# Substitutions in a minibinder against DinB

The target was the damage-inducible protein DinB from an Acidobacteriota bacterium.

Target sequence: MRLVDILLPEYDREIEATAATLSQLPGDGLGWRPEPAARSAGELISHLAEITLWADPILRKDEIDLDDRRLLTAAATLAEAQTQFQTAAAEGRRALVERIDSELTADWTLARGGTTLFVVPRVTALRVLVLNHLIHHRGQLTVYLRSLGASVPPLYGPTRQR

Starting minibinder: MPSERERRERALDRFLDALIRYVRELRRAARRSGSRRLRRLADRVGMLAFEVYEYHPDDLTDSDIEELERLVREVLREVRR

Here is the predicted structure of the unmutated complex.
């Protein structure tokens, strides 16, 4: 079994779950925040898309410097945010399908301003910087959805936990 | 007067900068000594720096900010050694 045979179903499931969660946000809810200093829902979903943009360069390059990362202009509408997310996810998916085990286990470097922060296997970078990070902020988004009275998709729902 | 959010953002920036300086010195020391332990420590501190980079300032309490400022002073002392 190749590492990609394990990673790709997980990647697809987490992208789908995030897309489903995003789709439940009311169109007029982008400006909503639980308190004045907190992220708005719009800021949070733009951050989800930015996290997902990392998948492609993690998978295609041996090093990223945080000072050179791609930043998104905050989407003005839910539809724009969904497009940003789906585009980033499709890029990452194409890169992941092409990887072989020796590439995924190879050292990958994160830097800031030329200083190496850490060196980990590429698969570890994908899991930490993208997948775990995405799941964390998607969890925050589900709290926002509940506060707005929107539905929360049951992808990991009670039937799996029970 | 800086807002609460701006104050928290500055505290996170100072802490991140301190962590990056510490990582740089740990990696220099690891290269000089050949120590795998120092290299692993540098990687752990670098991972923490990435986690701090991703924090939202509103997720921190005033107590968290005080602790971060304390840690900045400790880290800067270690770097000067």
């Amino acid at each position: 079994m190749r590492l990609v045979d394990i990673l790709l179903p997980e990647y697809d499931r987490e992208i789908e779950a995030t897309a489903a969660t995003l789709s439940q946000l009311p169109g007029d809810g982008l400006g909503w925040r639980p308190e004045p200093a907190a992220r708005s829902a719009g800021e949070l979903i733009s951050h989800l898309a930015e996290i997902t943009l990392w998948a492609d360069p993690i998978l295609r390059k041996d090093e990223i410097d945080l000072d050179d990362r791609r930043l998104l202009t905050a989407a003005a509408t839910l539809a724009e945010a969904q497009t940003q997310f789906q585009t980033a996810a499709a890029e990452g998916r194409r890169a992941l399908v092409e990887r072989i085990d020796s590439e995924l286990t190879a050292d990958w470097t994160l830097a800031r301003g030329g200083t190496t922060l850490f060196v980990v296997p590429r698969v570890t970078a994908l899991r930490v910087l993208v997948l775990n990070h995405l799941i964390h902020h998607r969890g925050q988004l589900t709290v926002y959805l509940r506060s707005l009275g929107a539905s929360v998709p049951p992808l990991y729902g009670p039937t799996r936990q029970r | 007067m800086p807002s609460e959010r701006e104050r928290r953002e500055r505290a996170l920036d100072r802490f991140l900068d301190a962590l990056i300086r510490y990582v740089r010195e740990l990696r220099r020391a690891a290269r000089r000594s050949g120590s795998r332990r120092l290299r692993r420590l540098a990687d752990r501190v670098g991972m923490l720096a990435f986690e701090v980079y991703e924090y939202h300032p509103d997720d921190l309490t005033d107590s968290d900010i005080e602790e971060l400022e304390r840690l900045v002073r400790e880290v800067l002392r270690e770097v000067r050694r």

Every structure here was computed, and every statement about binding is a prediction drawn from a modeled interface, not a measurement.

## 1. Positions 20 and 59

With I to V at position 20 and D to N at position 59, the predicted interaction with the target was essentially unaffected. In the binder's first helix, V20 kept isoleucine's packing against target R112 and T115 and added L117. In the loop, N59 gave up only a marginal contact with target Q140. The starting design remained the running best.

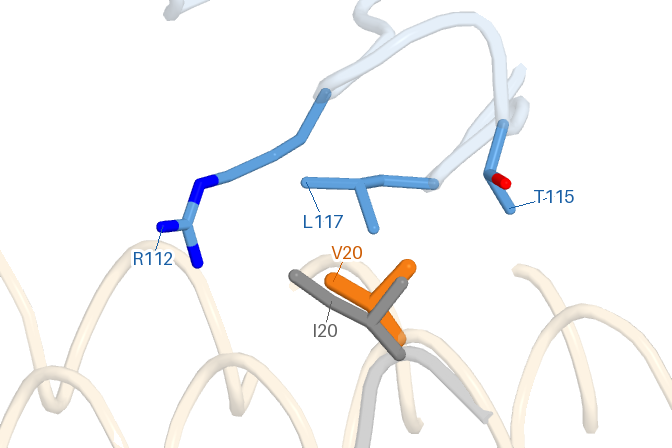
I to V at position 20 beside target R112, T115 and L117, with the old side chain gray, the new one orange and target residues blue. These views use one predicted model apiece and draw its polar contacts as dashes; the text counts only contacts that most of the models share.

## 2. Positions 16, 27 and 54

The complex carrying L to E at position 16, R to V at 27 and E to K at 54 was predicted to bind far less tightly than the running best. No reliable pose emerged. Binder L16 had only grazed target R112, but R27 had hydrogen-bonded to the backbone of target T116 and L117, which valine's side chain cannot do. Binder E54 had formed a salt bridge with target R69, which lysine would probably repel. The candidate was dropped.

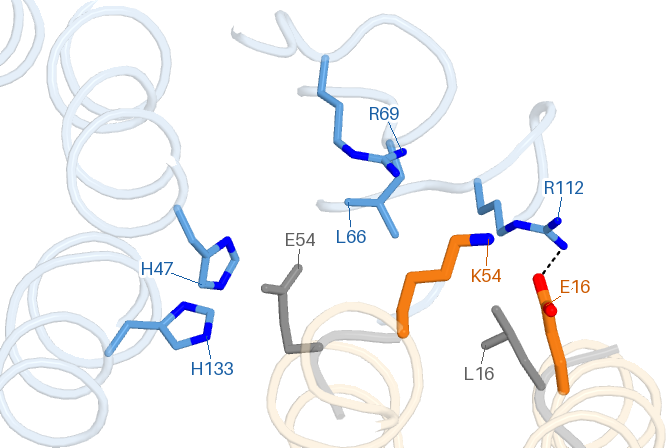
E to K at position 54 and L to E at 16, with target H47, L66, R69, R112 and H133.

## 3. Positions 20, 56 and 59

I to T at position 20, H to R at 56 and D to E at 59 were evaluated together, and the predicted effect on binding was favorable. Threonine is branched like isoleucine but carries a hydroxyl, and T20 hydrogen-bonded to target R112 while packing against T115 and L117. Neither new loop residue made a steady contact, although binder H56 had rested on target R39. The hydrogen bond was a plausible, unproven cause, and this candidate became the running best.

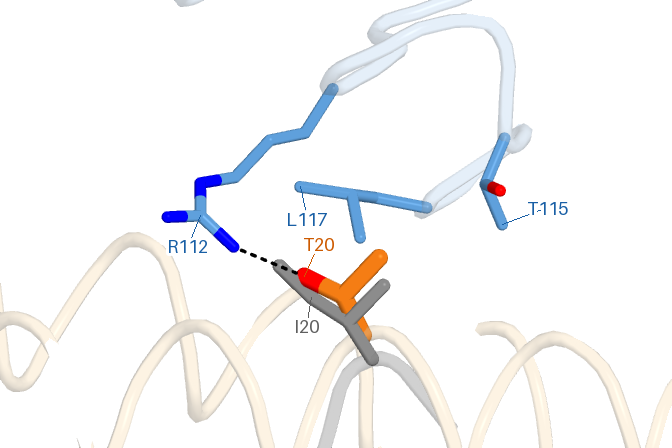
I to T at position 20, with target R112, T115 and L117.

## 4. Positions 43 and 46

After D to E at position 43 and G to L at 46, predicted affinity decreased. In the binder's second helix, D43 had packed on target F118 and hydrogen-bonded to the V119 backbone; E43 met V128 instead. Binder L46 pressed against target F118 and V128, and the pose changed, suggesting that the original fit had little room for added bulk. Neither substitution was kept.

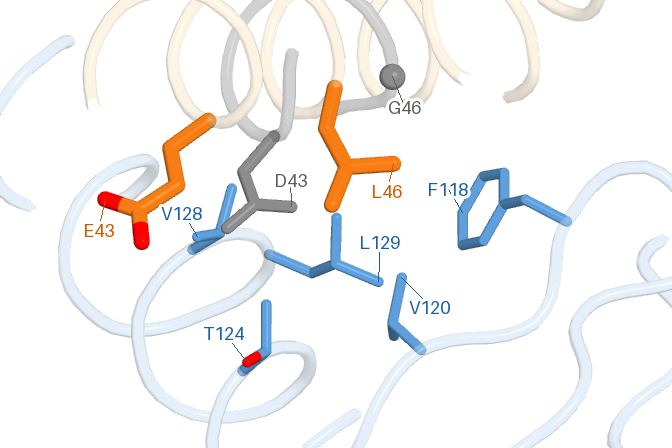
G to L at position 46 and D to E at 43, with the old binder overlaid on the new pose near target F118, V120, T124, V128 and L129.

## 5. Positions 13 and 29

The modeled interaction benefited from D to E at position 13 and A to R at 29. Binder E13 just brushed target R112, while position 29 had no steady contact before or after. Such sparse contacts did not explain the gain. Both substitutions were carried forward.

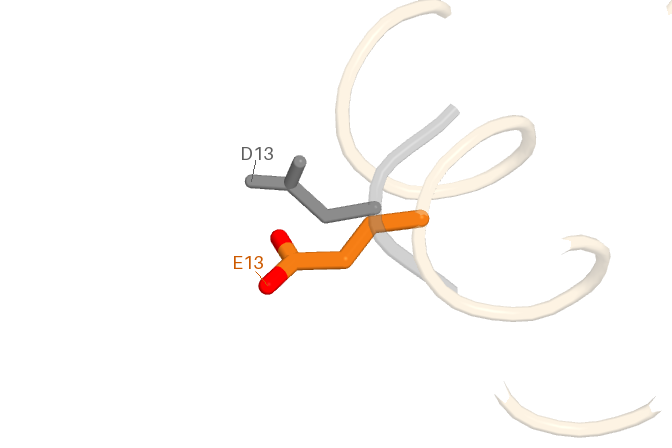
D to E at position 13, with no target residue near enough to draw.

## 6. Positions 5 and 56

With R to Y at position 5 and R to E at 56, the complex was expected to bind less tightly than the running best. Binder R5 had sat near the like-charged target R33, whereas Y5 packed on A37. Binder E56 gained a salt bridge with target R39. Both changes looked helpful, so the contacts left the decline unexplained. The pair was discarded.

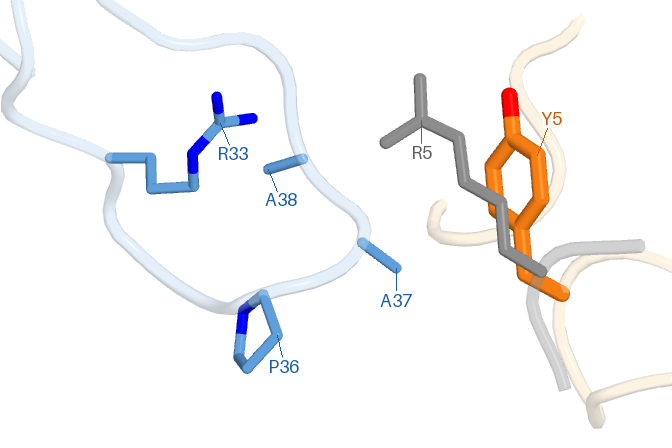
R to Y at position 5, with target R33, P36, A37 and A38.

## 7. Positions 41 and 56

For L to K at position 41 with R to E at 56, the computed call on binding was neutral. Binder position 41 stayed clear of the target, and E56 again paired with target R39. Losses elsewhere may have offset that bridge: binder T20 left target L117, D43 lost its hydrogen bond to V119, and E59 lost one it had formed with Q140. The running best stood.

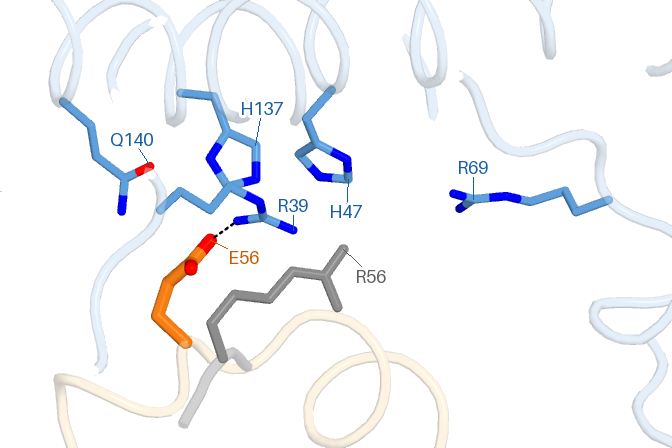
R to E at position 56, with target R39, H47, R69, H137 and Q140.

## 8. Positions 4 and 5

As a result of E to A at position 4 and R to Y at 5, predicted affinity increased. Binder position 4 made no steady contact either way, while Y5 again traded a like-charge approach to target R33 for packing on A37. Binder R56 gained a hydrogen bond to the target A37 backbone and E59 a salt bridge with R39, although T20 slipped off L117. Since Y5 had also appeared in a less successful candidate, its value seemed to depend on context. This became the running best.

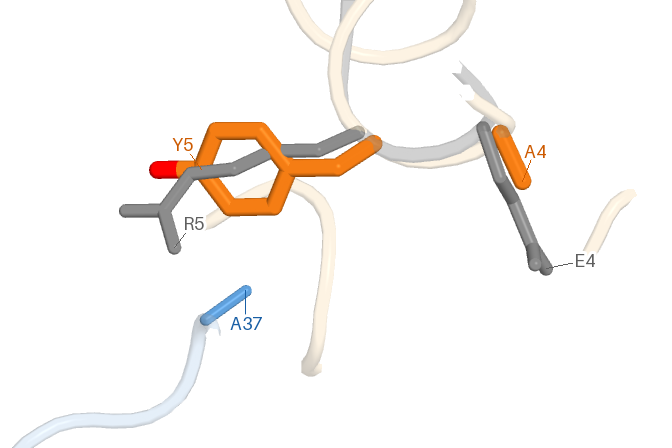
R to Y at position 5 and E to A at 4 near target A37, with the old binder overlaid on the new pose.

## 9. Positions 10, 23 and 76

The predicted interaction benefited from R to A at position 10, V to A at 23 and L to E at 76. Only binder position 23 touched the target, where valine's packing on L117 gave way to light contact with T116 and L117. Binder T20 regained target L117, while R27 lost its hydrogen bond to T116. Alanine may have let the helix settle differently against this strand, but its effect was not isolated. All three were retained.

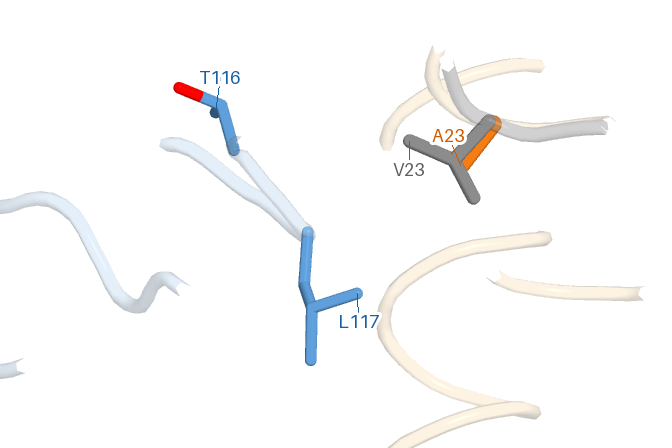
V to A at position 23, with target T116 and L117.

## 10. Positions 27 and 56

With R to K at position 27 and R to Q at 56, the modeled complex bound far less tightly than the running best. Binder K27 still packed on target T116 but lost the hydrogen bond to the L117 backbone. Binder Q56 touched target R39 without bonding to A37, and D58 left A37 and A38. Arginine's broad, hydrogen-bonding tip may have mattered more than charge alone. The candidate was rejected.

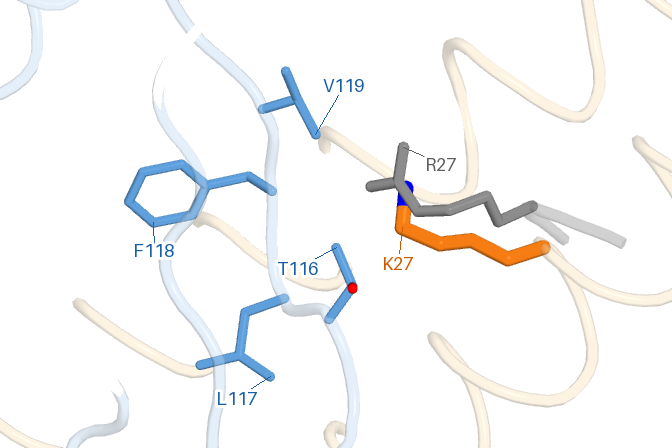
R to K at position 27, with target T116, L117, F118 and V119.

## 11. Positions 24 and 59

R to E at position 24 and E to L at 59 drew a strongly unfavorable binding prediction. Binder E24 packed on target T115 as arginine had, but with the opposite charge. Binder L59 could not reproduce glutamate's hydrogen bond to target Q140. Either change could have been responsible, and neither was kept.

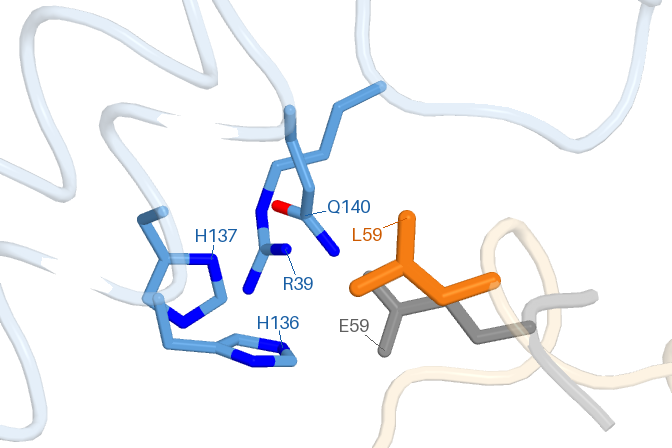
E to L at position 59, with target R39, H136, H137 and Q140.

## 12. Positions 16, 50 and 59

Following L to N at position 16, F to L at 50 and E to Y at 59, computed affinity fell sharply. Binder N16 replaced packing on target R112 with a backbone hydrogen bond. The smaller binder L50 kept target L66, L110, F118 and L129 but no longer reached H133. Binder Y59 lost the bond to target Q140, and R56 its bond to A37. The cost may have been spread across these sites, and the running best was unchanged.

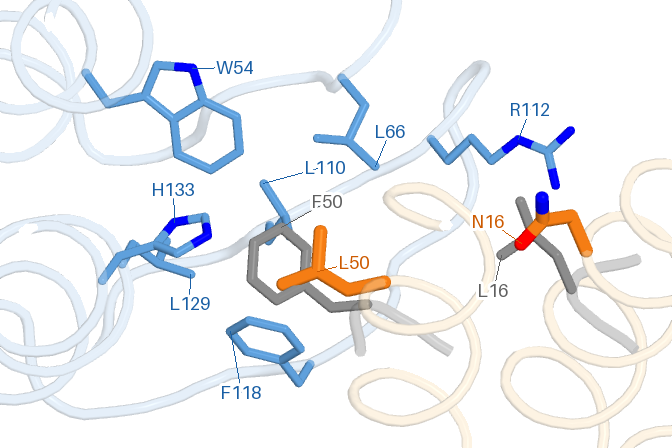
F to L at position 50 and L to N at 16, with target W54, L66, L110, R112, F118, L129 and H133.

## 13. Positions 56 and 59

The predicted interaction suffered with R to N at position 56 and E to D at 59. Binder D59 preserved the hydrogen bond to target Q140. Binder N56 still touched target R39 but lost the bond to the A37 backbone, perhaps for lack of reach. Both were set aside.

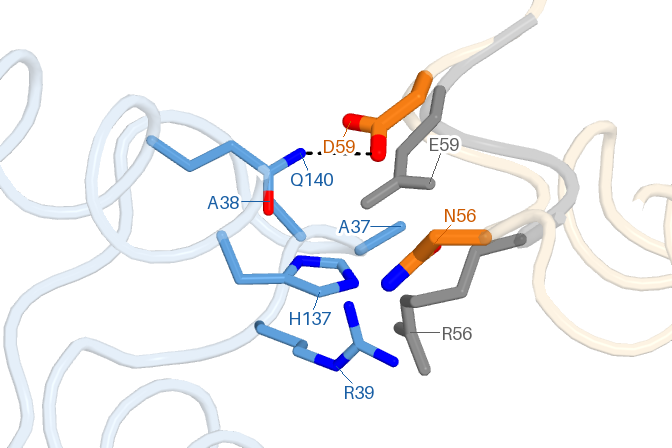
R to N at position 56 and E to D at 59, with target A37, A38, R39, H137 and Q140.

## 14. Positions 56 and 58

The complex with R to Y at position 56 and D to F at 58 was predicted to bind much less tightly than the running best. Binder Y56 lost steady contact, and F58 packed on target A38 and Q140 in place of A37 and A38. Binder Y55 gained target H133 and H136, but Y53 left L66. Bulky rings appeared to suit this largely polar patch poorly, and the candidate was dropped.

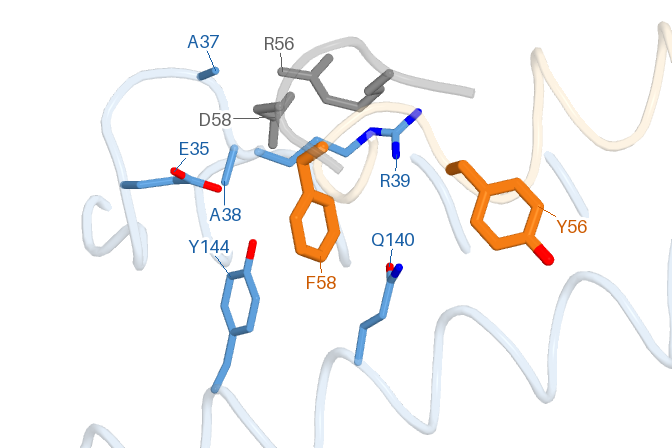
D to F at position 58 and R to Y at 56, with target E35, A37, A38, R39, Q140 and Y144.

## 15. Positions 24, 56 and 66

For R to A at position 24, R to G at 56 and E to A at 66, the modeled effect on binding was unfavorable. Binder A24 only skimmed target T115, G56 lost arginine's hold on A37 and R39, and Y5 also left A37. Binder position 66 was outside the interface. Trimming the arginines probably removed useful contact, and nothing was carried forward.

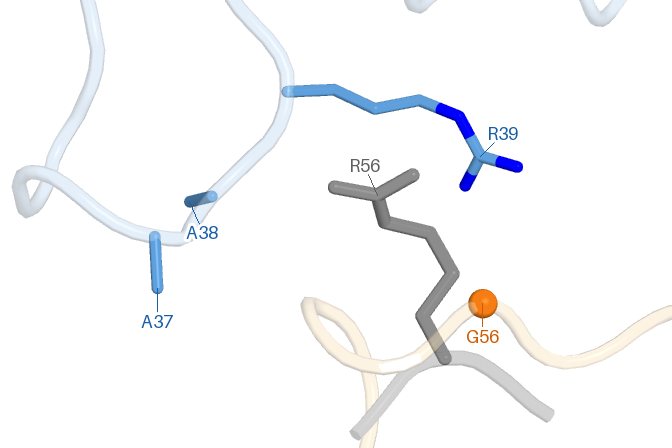
R to G at position 56, with target A37, A38 and R39.

## 16. Positions 43 and 50

With D to E at position 43 and F to W at 50, expected affinity decreased. Binder E43 kept target F118 and the V119 backbone bond this time. Binder W50 held the same hydrophobic patch as phenylalanine and added target V128, but lost H133, as leucine had. That hinted at a preference for phenylalanine's shape, although E43 could also have been costly. The running best stood.

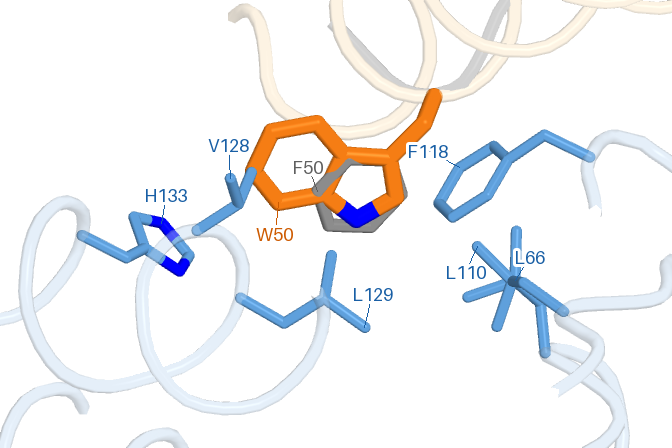
F to W at position 50, with target L66, L110, F118, V128, L129 and H133.

## 17. Positions 24 and 27

The computed interaction suffered with R to Y at position 24 and R to N at 27. Binder Y24 maintained packing on target T115, but N27 made only glancing contact with T116 and L117, apparently too short for the backbone hydrogen bond. Neither was adopted.

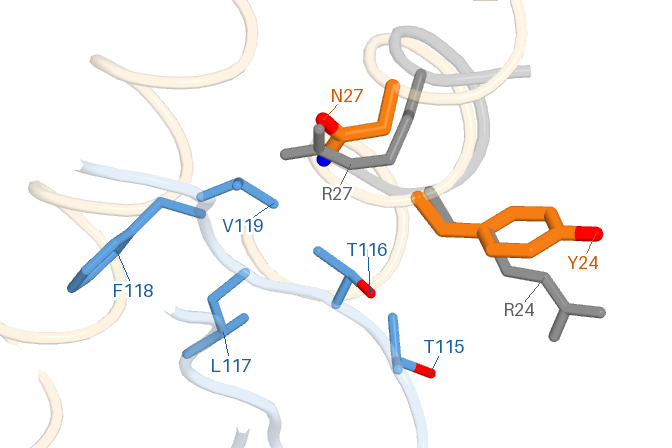
R to N at position 27 and R to Y at 24, with target T115, T116, L117, F118 and V119.

## What the predictions favor

The overall best was candidate 9, which also carried the substitutions of candidates 3, 5 and 8. It had a confidently modeled interface and was predicted to bind far better than the starting design.

Final minibinder: MPSAYERREAALERFLDALTRYARELRRRARRSGSRRLRRLADRVGMLAFEVYEYRPDELTDSDIEELERLVREVEREVRR

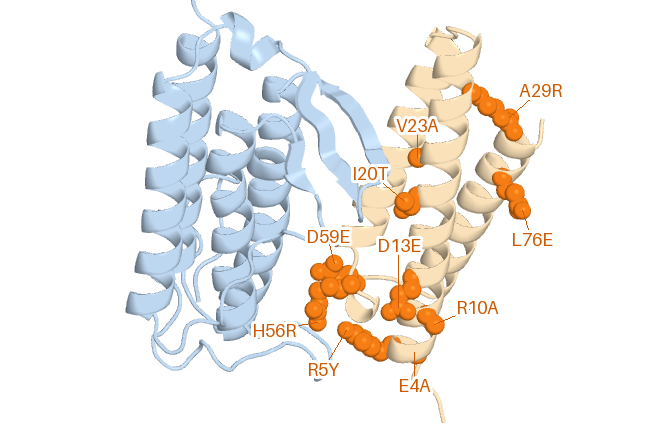
The whole final complex, with the target pale blue, the binder pale orange and side chains that differ from the start as orange spheres.

Because substitutions always came in groups, preferences at single positions remained inferences. Along the target strand from R112 to V119, the predictions favored a small hydroxyl-bearing residue at binder position 20, arginines at 24 and 27, and a short acid at 43, with R27 and D43 bonding to the target backbone. Binder L16 and D17 added packing and a salt bridge at target R112, and small residues sufficed at binder positions 23 and 46.

At the center, they favored binder F50 against target L66, L110, F118, L129 and H133, with binder Y53 packing on target L66 and R69 and E54 pairing with R69. At the target's A37 loop, the favored arrangement was binder Y5 and D58 for packing and R56 for a backbone hydrogen bond, with an acid at 59 bonding to target Q140.

The predictions argued against replacing binder R24 or R27, reversing the charge at 54, enlarging 43 and 46, resizing F50, or putting hydrophobic or aromatic groups at 56, 58 and 59.